Reading an antibody interface on a bacterial JAB1/MPN/MOV34 protein

The starting design is an antibody Fv whose heavy chain (HC) and light chain (LC) sit across helices and loops of a bacterial JAB1/MPN/MOV34 metalloenzyme domain-containing protein. All structures here are predictions, and every binding outcome is inferred from them rather than measured.

Target: MFQLTRDVYAQMVGAALDAYPLEFCGLAAGPTAVGGGPGSVGRVFYPCRNDAESARVYTINAHDYMRAEADADDHDWEINCVVHSHTHSEPYPSPTDVSAAISPDWHYVIVSLKREAPEVRSYRIVDGEIVAEPLAIV

Starting design: VH: QVQLVQSGAEVKKPGASVKVSCKASGYTFTLYAINWVRQAPGQGLEWMGDILPDDGETQYDKKFQGRVTMTRDTSISTAYMELSRLRSDDTAVYYCARAKIINGHVSPPEVWGQGTTVTVSS VL: DIQMTQSPSFLSASVGDRVTITCRASQGSKVGLAWYQQKPEKAPKRLIYAAKTLDSGVPSRFSGSGSGTEFTLTISSLQPEDFATYYCQQAFFVPSTFGQGTKLEIK

Modelled complex:
Amino acid sequence: MFQLTRDVYAQMVGAALDAYPLEFCGLAAGPTAVGGGPGSVGRVFYPCRNDAESARVYTINAHDYMRAEADADDHDWEINCVVHSHTHSEPYPSPTDVSAAISPDWHYVIVSLKREAPEVRSYRIVDGEIVAEPLAIV
Amino acid sequence: QVQLVQSGAEVKKPGASVKVSCKASGYTFTLYAINWVRQAPGQGLEWMGDILPDDGETQYDKKFQGRVTMTRDTSISTAYMELSRLRSDDTAVYYCARAKIINGHVSPPEVWGQGTTVTVSS
Amino acid sequence: DIQMTQSPSFLSASVGDRVTITCRASQGSKVGLAWYQQKPEKAPKRLIYAAKTLDSGVPSRFSGSGSGTEFTLTISSLQPEDFATYYCQQAFFVPSTFGQGTKLEIK
Repeated sequence: MFQLTRDVYAQMVGAALDAYPLEFCGLAAGPTAVGGGPGSVGRVFYPCRNDAESARVYTINAHDYMRAEADADDHDWEINCVVHSHTHSEPYPSPTDVSAAISPDWHYVIVSLKREAPEVRSYRIVDGEIVAEPLAIV
Repeated sequence: QVQLVQSGAEVKKPGASVKVSCKASGYTFTLYAINWVRQAPGQGLEWMGDILPDDGETQYDKKFQGRVTMTRDTSISTAYMELSRLRSDDTAVYYCARAKIINGHVSPPEVWGQGTTVTVSS
Repeated sequence: DIQMTQSPSFLSASVGDRVTITCRASQGSKVGLAWYQQKPEKAPKRLIYAAKTLDSGVPSRFSGSGSGTEFTLTISSLQPEDFATYYCQQAFFVPSTFGQGTKLEIK
């Protein structure tokens, strides 16, 4: 299970809608359980510029990434979540998302805008395997 | 499993060129980057550049700009590195190495080829 | 270009010792930071990526830490098979750069 504060969740959905029809990406940080287990919380959302020129991957702007990492460190928190949107596909990791996974400890939140209402799902990606997990708003 | 198999050792004269091949197997070739890293005898590791096999986009260390060309043939899952105008200080073991593409950048390589020894001597 | 400076360049230690190798970067990020082990006449083997995440099959005596400009590799209790050369690498900025290496030898 992964947890997001209400404001982080709302910001993620809002950012996805603001970027449509382009894919958005961002990061979240907060208290993180060992191994990314239960108790991990996204408390701060970092909207990031998506520098992607490829349709296959999102690319978080390097300076936005460094800024987010530094801010998380200042709170004694870790980046524990990457979020991106799918403008035309299901809220499910693509083969490209799996190959690009950073850490098995991170939470992968996907905001799908395929349908009228946004669909938000959370996953772990462990040794190339997609593991669906509950997403709780706290 | 995931393997990178490189071409055999080469002996070259100064001024010549060398082209090293790196055949990938056990994964979807176009989803990962290929790095080229060299190591002169008794020295550390030196990154030369990388290639994205999907579109062939390359990045080179400026030290090698103008002398290195990295290419690939996706039909046979093979990457190539060509280094021209060879000098004696190009004598090294040349490695190819597979890396994930993370945040649009080529990550630290995870799987390495066995290395190809290139000796440049008069 | 990012400079990666390892210290020490050379380390002599005994089986069972705890050792720490430091890598200082002029600029960097945890996500692009890795540690490698290389034995003579072998290709490097990645031990740790994203500064602290162990690769599959790497013994738990290896650990990584750090952020920003300073990163460490720690071996909590040296084993005979751990005598090798160790490199750090940053791959967040282009060109990617390696530290100069730390040769770990048996005392």

Numbering runs sequentially along each chain, and residues without an HC or LC label belong to the target. LC Phe92 lies against Ala62, Tyr65 and Met66 on a target helix, while LC Lys30 meets Glu69 and Asp73 farther along it. HC Asn103 reaches the neighbouring loop at Thr59 and Ile60. Each mutant is made from and compared with the current lead, initially this design.

What happens with HC Asp54Gly + LC Ser29Arg?

Result: The mutant ranks lower. In the lead, HC Asp54 in CDR-H2 forms a salt bridge with Arg56, and LC Ser29 in CDR-L1 hydrogen-bonds to Glu69. Glycine cannot keep the bridge, but the mutant has no reliable placement, and neither mutation can be blamed alone.

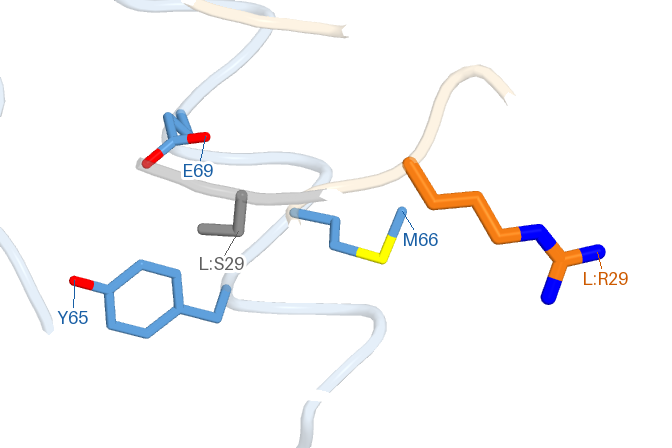
LC Ser29Arg is overlaid on the lead's pose, with the old side chain gray, the new one orange, and target Tyr65, Met66 and Glu69 blue. In every panel, a dashed line is a polar contact in that particular model; only those that persist from model to model count as bonds in the text.

How does HC Asn103His + LC Phe92Gly fare?

Result: It underperforms in silico. HC Asn103 in CDR-H3 hydrogen-bonds to the Ile60 backbone, and LC Phe92 in CDR-L3 covers the helix. Losing that ring could be costly, although the paired mutations and an uncertain pose leave the cause open.

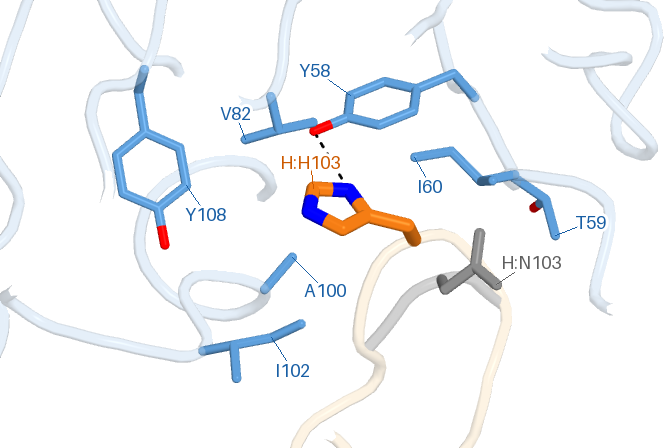
HC Asn103His is shown with target residues including Tyr58, Thr59 and Ile60.

What about LC Gln27Phe + LC Ser29Arg?

Result: Predicted affinity is lower. Within CDR-L1, LC Gln27 rests on Met66 and LC Ser29 bonds to Glu69. Both replacements are bulkier and might crowd the helix, but their contacts cannot be assigned.

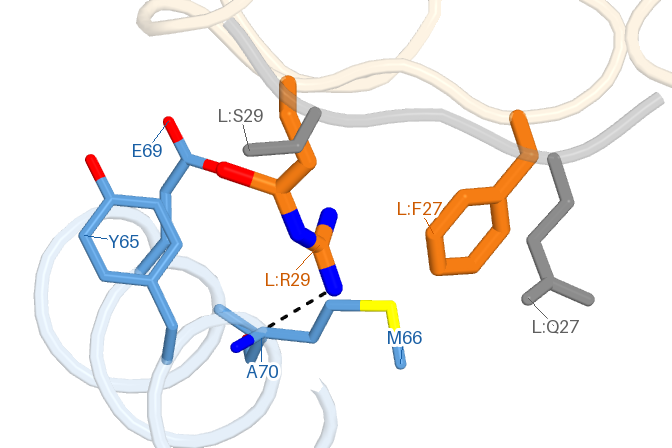
LC Gln27Phe + LC Ser29Arg appears beside target Tyr65, Met66, Glu69 and Ala70.

What does LC Ala51Lys do?

Result: The modelled interaction gets weaker. This CDR-L2 alanine has no consistent target contact, and the mutant's placement is unclear, so contacts do not explain the loss.

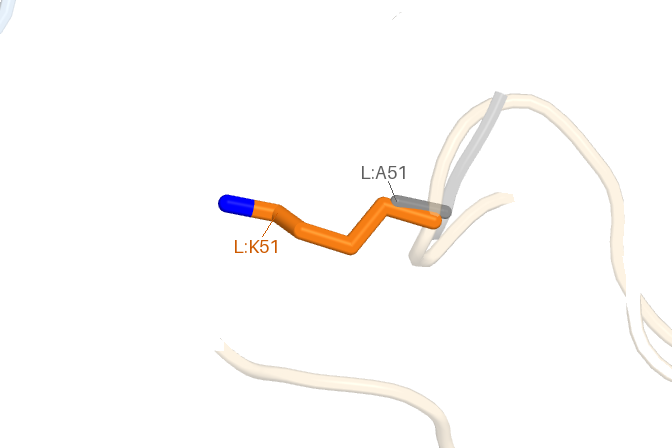
LC Ala51Lys is shown with no target residue near enough to draw.

Where does LC Phe92Arg rank?

Result: It ranks below the current lead. Phenylalanine offers a flat, nonpolar face to Ala62, Tyr65 and Met66. A flexible, charged arginine probably suits that patch poorly, and no dependable pose emerges.

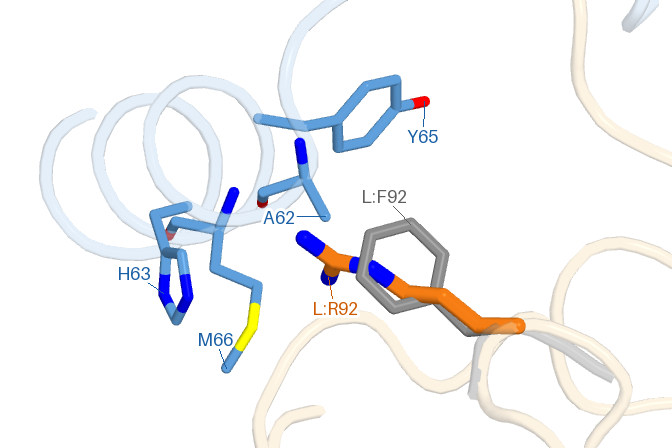
LC Phe92Arg is laid onto the lead's pose near target Ala62, His63, Tyr65 and Met66.

How does the design respond to HC Thr30Glu?

Result: Predicted affinity is about the same, and the lead stays. The CDR-H1 threonine only grazes Arg56, and glutamate finds no lasting partner despite its complementary charge.

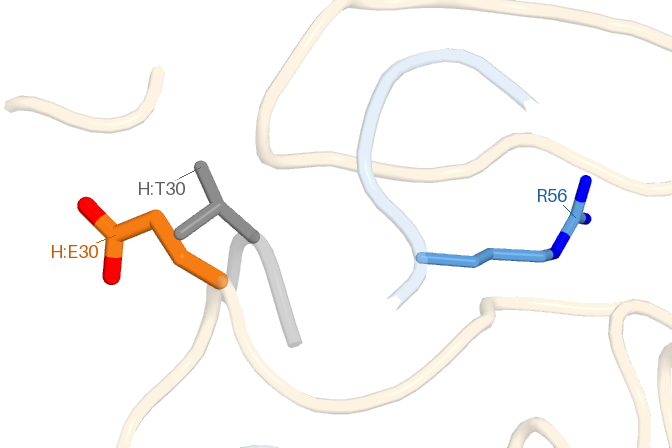
HC Thr30Glu is drawn with target Arg56.

What follows from LC Ser29Leu?

Result: It is predicted to destabilize the complex. Leucine lacks the hydroxyl that bonds to Glu69, and the pose becomes uncertain. Both mutants with arginine here also lost, which suggests that a small side chain fits best.

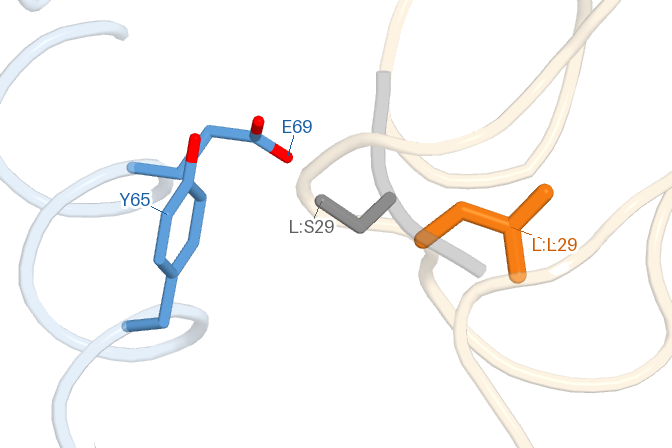
LC Ser29Leu is superimposed on the lead's pose beside target Tyr65 and Glu69.

How does LC Lys30Trp compare?

Result: This mutant underperforms in silico. The CDR-L1 lysine lies against Glu69, hydrogen-bonds to it through its own backbone, and forms a salt bridge with Asp73. Tryptophan cannot be placed with confidence, and its lack of charge is a likely handicap beside these acids.

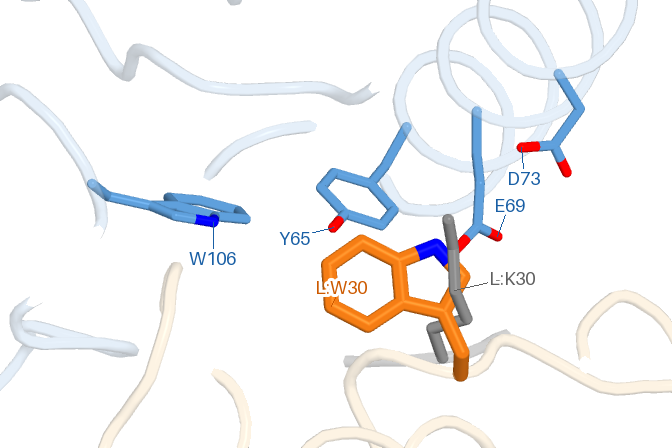
LC Lys30Trp is shown with target Tyr65, Glu69, Asp73 and Trp106.

What comes of HC Asn103Thr + LC Phe92Tyr?

Result: The pair ranks lower. Threonine removes the amide that bonds to Ile60, while tyrosine adds a hydroxyl to the ring covering the helix. The new contacts are unresolved, and either change could be responsible.

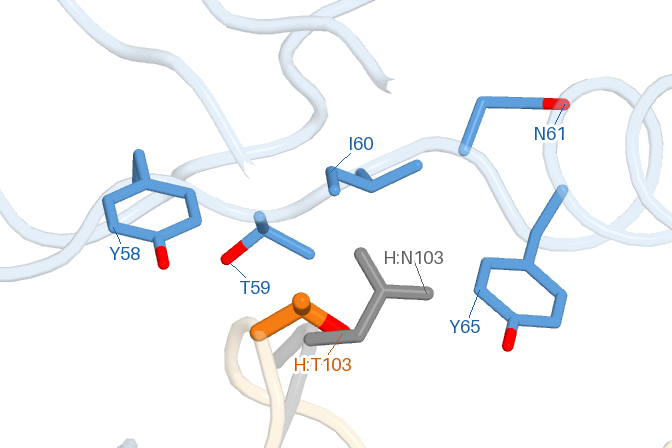
HC Asn103Thr appears with target Tyr58, Thr59, Ile60, Asn61 and Tyr65.

What about HC Thr30Asp?

Result: It ranks higher and becomes the current lead. Threonine's glancing contact with Arg56 gives way to no persistent contact. Glutamate carried the same charge without benefit, so neither charge alone nor the contacts explain this gain.

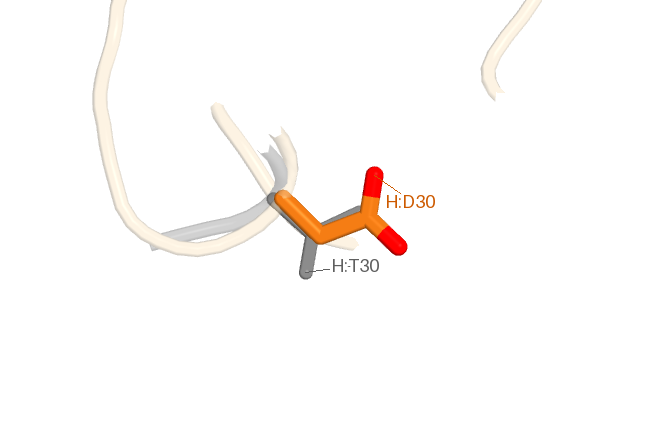
HC Thr30Asp is shown with the old binder laid onto the new pose and no target residue close enough to draw.

What happens with HC Gly104Leu + LC Val31Asn?

Result: Predicted affinity is far lower. HC Gly104 in CDR-H3 brushes Thr59, and LC Val31 in CDR-L1 nestles against Tyr65 and Ile102. Leucine may restrict the loop, and asparagine may be too polar for that patch, but no trustworthy pose settles the matter.

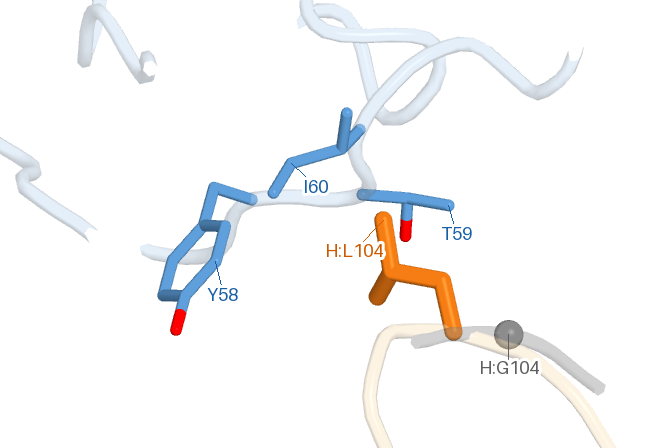
HC Gly104Leu is overlaid on the lead's pose near target Tyr58, Thr59 and Ile60.

How does LC Lys30Tyr fare?

Result: The modelled interaction gets much weaker, with no clear placement. Like tryptophan, tyrosine cannot replace the salt bridge to Asp73, adding to the case that this site prefers a positive charge.

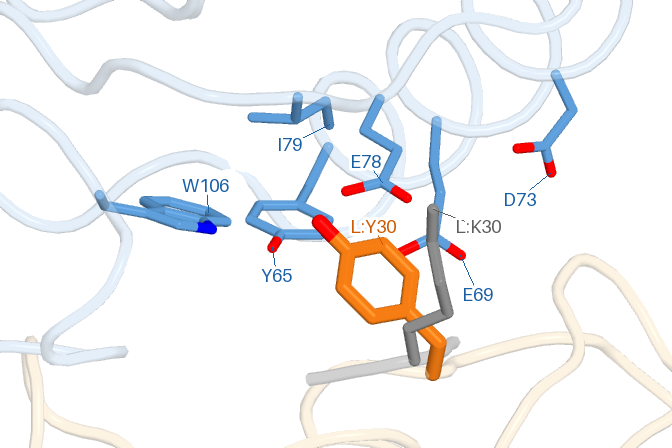
LC Lys30Tyr is laid onto the lead's pose among target residues including Glu69, Asp73 and Glu78.

What does HC Asn103Gln + HC Gly104Arg do?

Result: It underperforms in silico. Glutamine moves the amide that bonded to Ile60 farther out, and arginine adds bulk where glycine skimmed Thr59. Either might disturb the fit between the loops, though the mutant's geometry is uncertain.

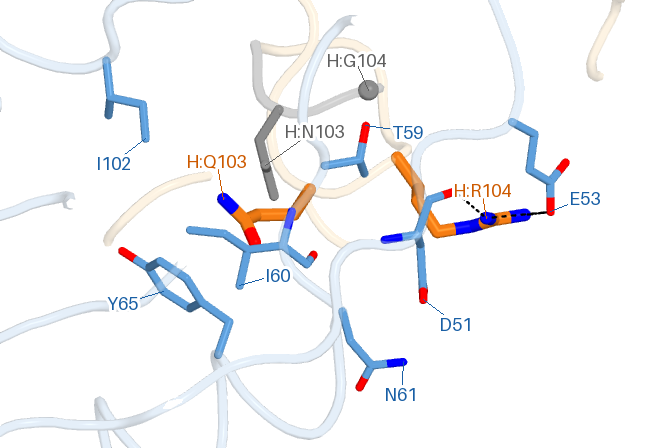
HC Asn103Gln + HC Gly104Arg is drawn with target residues including Asp51, Glu53, Thr59 and Ile60.

Where does LC Phe92Tyr rank on its own?

Result: It ranks far lower and lacks a well-defined pose. The only addition is a hydroxyl, so the patch formed by Ala62, Tyr65 and Met66 seems to tolerate little extra polarity or length here.

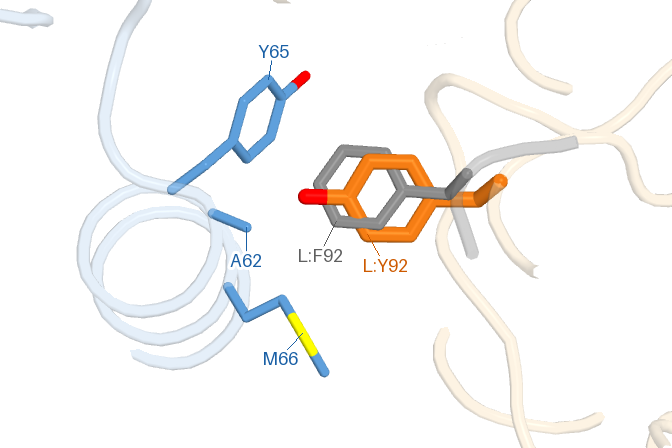
LC Phe92Tyr appears with target Ala62, Tyr65 and Met66.

What follows from LC Lys30Arg + LC Val31Ile?

Result: The mutant outperforms the lead in silico and replaces it. LC Arg30 keeps lysine's contacts and adds a salt bridge to Glu69. LC Ile31 meets Tyr65 and Ile102 as valine did, with a larger nonpolar side chain. Both preserve the local chemistry, and their contributions cannot be separated.

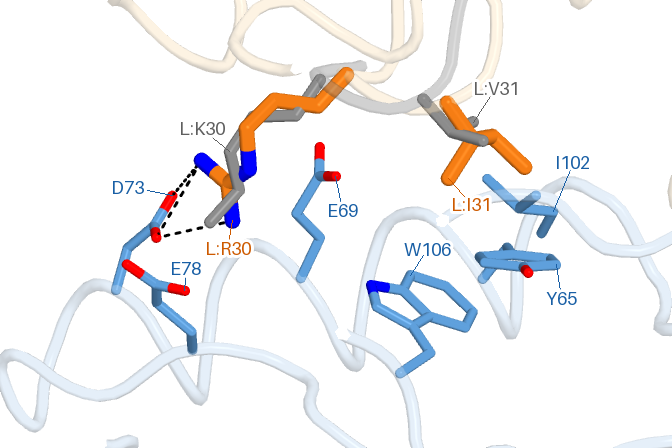
LC Lys30Arg + LC Val31Ile is shown with target residues including Tyr65, Glu69, Asp73 and Ile102.

How does HC Asn103Phe compare?

Result: It is predicted to stabilize the complex and is carried forward. Asparagine touched Thr59 and Ile60, whereas phenylalanine reaches Tyr58, Ile60, Tyr65, Val82, Ile102 and Trp106, with a backbone-to-backbone hydrogen bond to Ile60. Filling this hydrophobic pocket probably drives the gain. The more polar histidine, threonine and glutamine may suit it less, though none was tried alone.

Nearby, HC His105 now contacts Thr59 and Ala62 and hydrogen-bonds to the Ile60 backbone. Meanwhile, LC Arg30 loses its bridge to Glu69, and LC Phe92 loses contact with Met66.

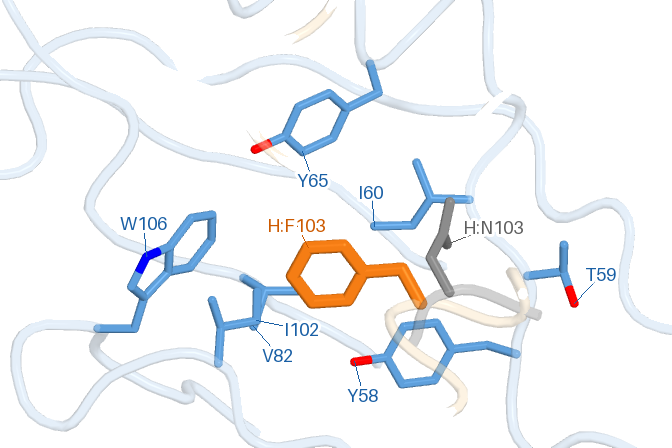
HC Asn103Phe is drawn with target Tyr58, Thr59, Ile60, Tyr65, Val82, Ile102 and Trp106.

What comes of HC Glu57Lys + LC Arg30Lys?

Result: Predicted affinity is higher, and both mutations are kept. HC Glu57 in CDR-H2 sat near the similarly charged Glu53, so lysine may relieve repulsion even without a steady contact of its own. The restored LC Lys30 engages Glu69 and Asp73 as arginine did, while LC Ser29 loses its hydrogen bond to Glu69. Neither mutation can be credited alone.

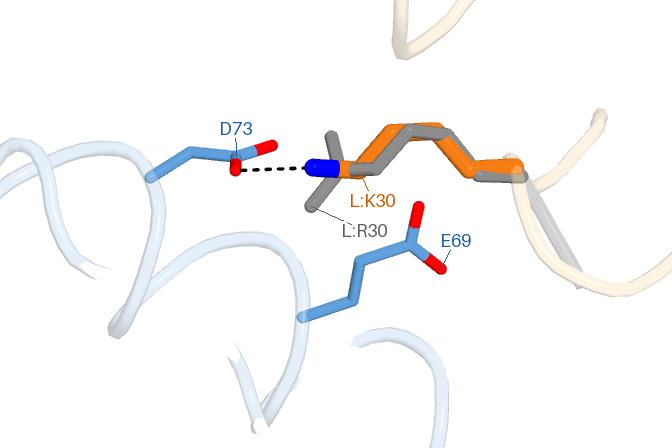
LC Arg30Lys appears beside target Glu69 and Asp73.

This last lead is the best overall, ranking far higher than the start with a confidently predicted interface. It carries HC Thr30Asp + HC Glu57Lys + HC Asn103Phe + LC Val31Ile.

Final design: VH: QVQLVQSGAEVKKPGASVKVSCKASGYTFDLYAINWVRQAPGQGLEWMGDILPDDGKTQYDKKFQGRVTMTRDTSISTAYMELSRLRSDDTAVYYCARAKIIFGHVSPPEVWGQGTTVTVSS VL: DIQMTQSPSFLSASVGDRVTITCRASQGSKIGLAWYQQKPEKAPKRLIYAAKTLDSGVPSRFSGSGSGTEFTLTISSLQPEDFATYYCQQAFFVPSTFGQGTKLEIK

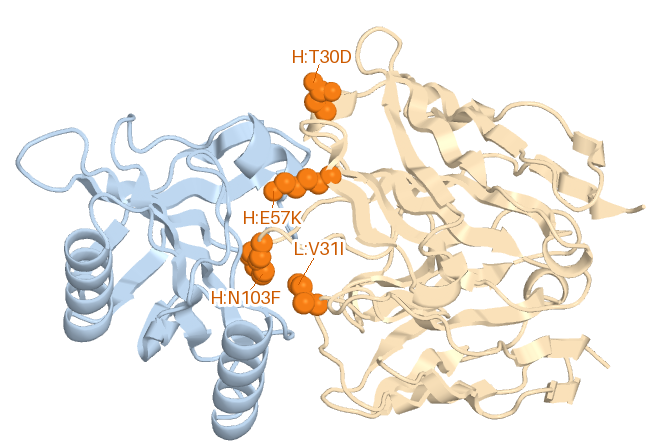
The final complex shows the target in pale blue, the binder in pale orange, and side chains that differ from the start as orange spheres.

For this target, the predictions favor a nonpolar core around Tyr65: phenylalanine at HC 103 reaching Val82 and Trp106, phenylalanine at LC 92 against Ala62, and a branched aliphatic residue at LC 31 against Ile102. LC Phe93 extends this surface over Met66. Around the core, HC Phe103 and HC His105 hydrogen-bond to the Ile60 backbone, and HC Lys100 to that of Ala101.

At the acidic edge, the models favor lysine or arginine at LC 30 for Glu69 and Asp73, while LC Lys52 pairs with Glu78. They also prefer aspartate at HC 30, for reasons unclear, and possibly the removal of negative charge near Glu53. They argue against aromatics at LC 30, bulky residues at LC 29, lysine at LC 51, and charge or even an added hydroxyl at LC 92.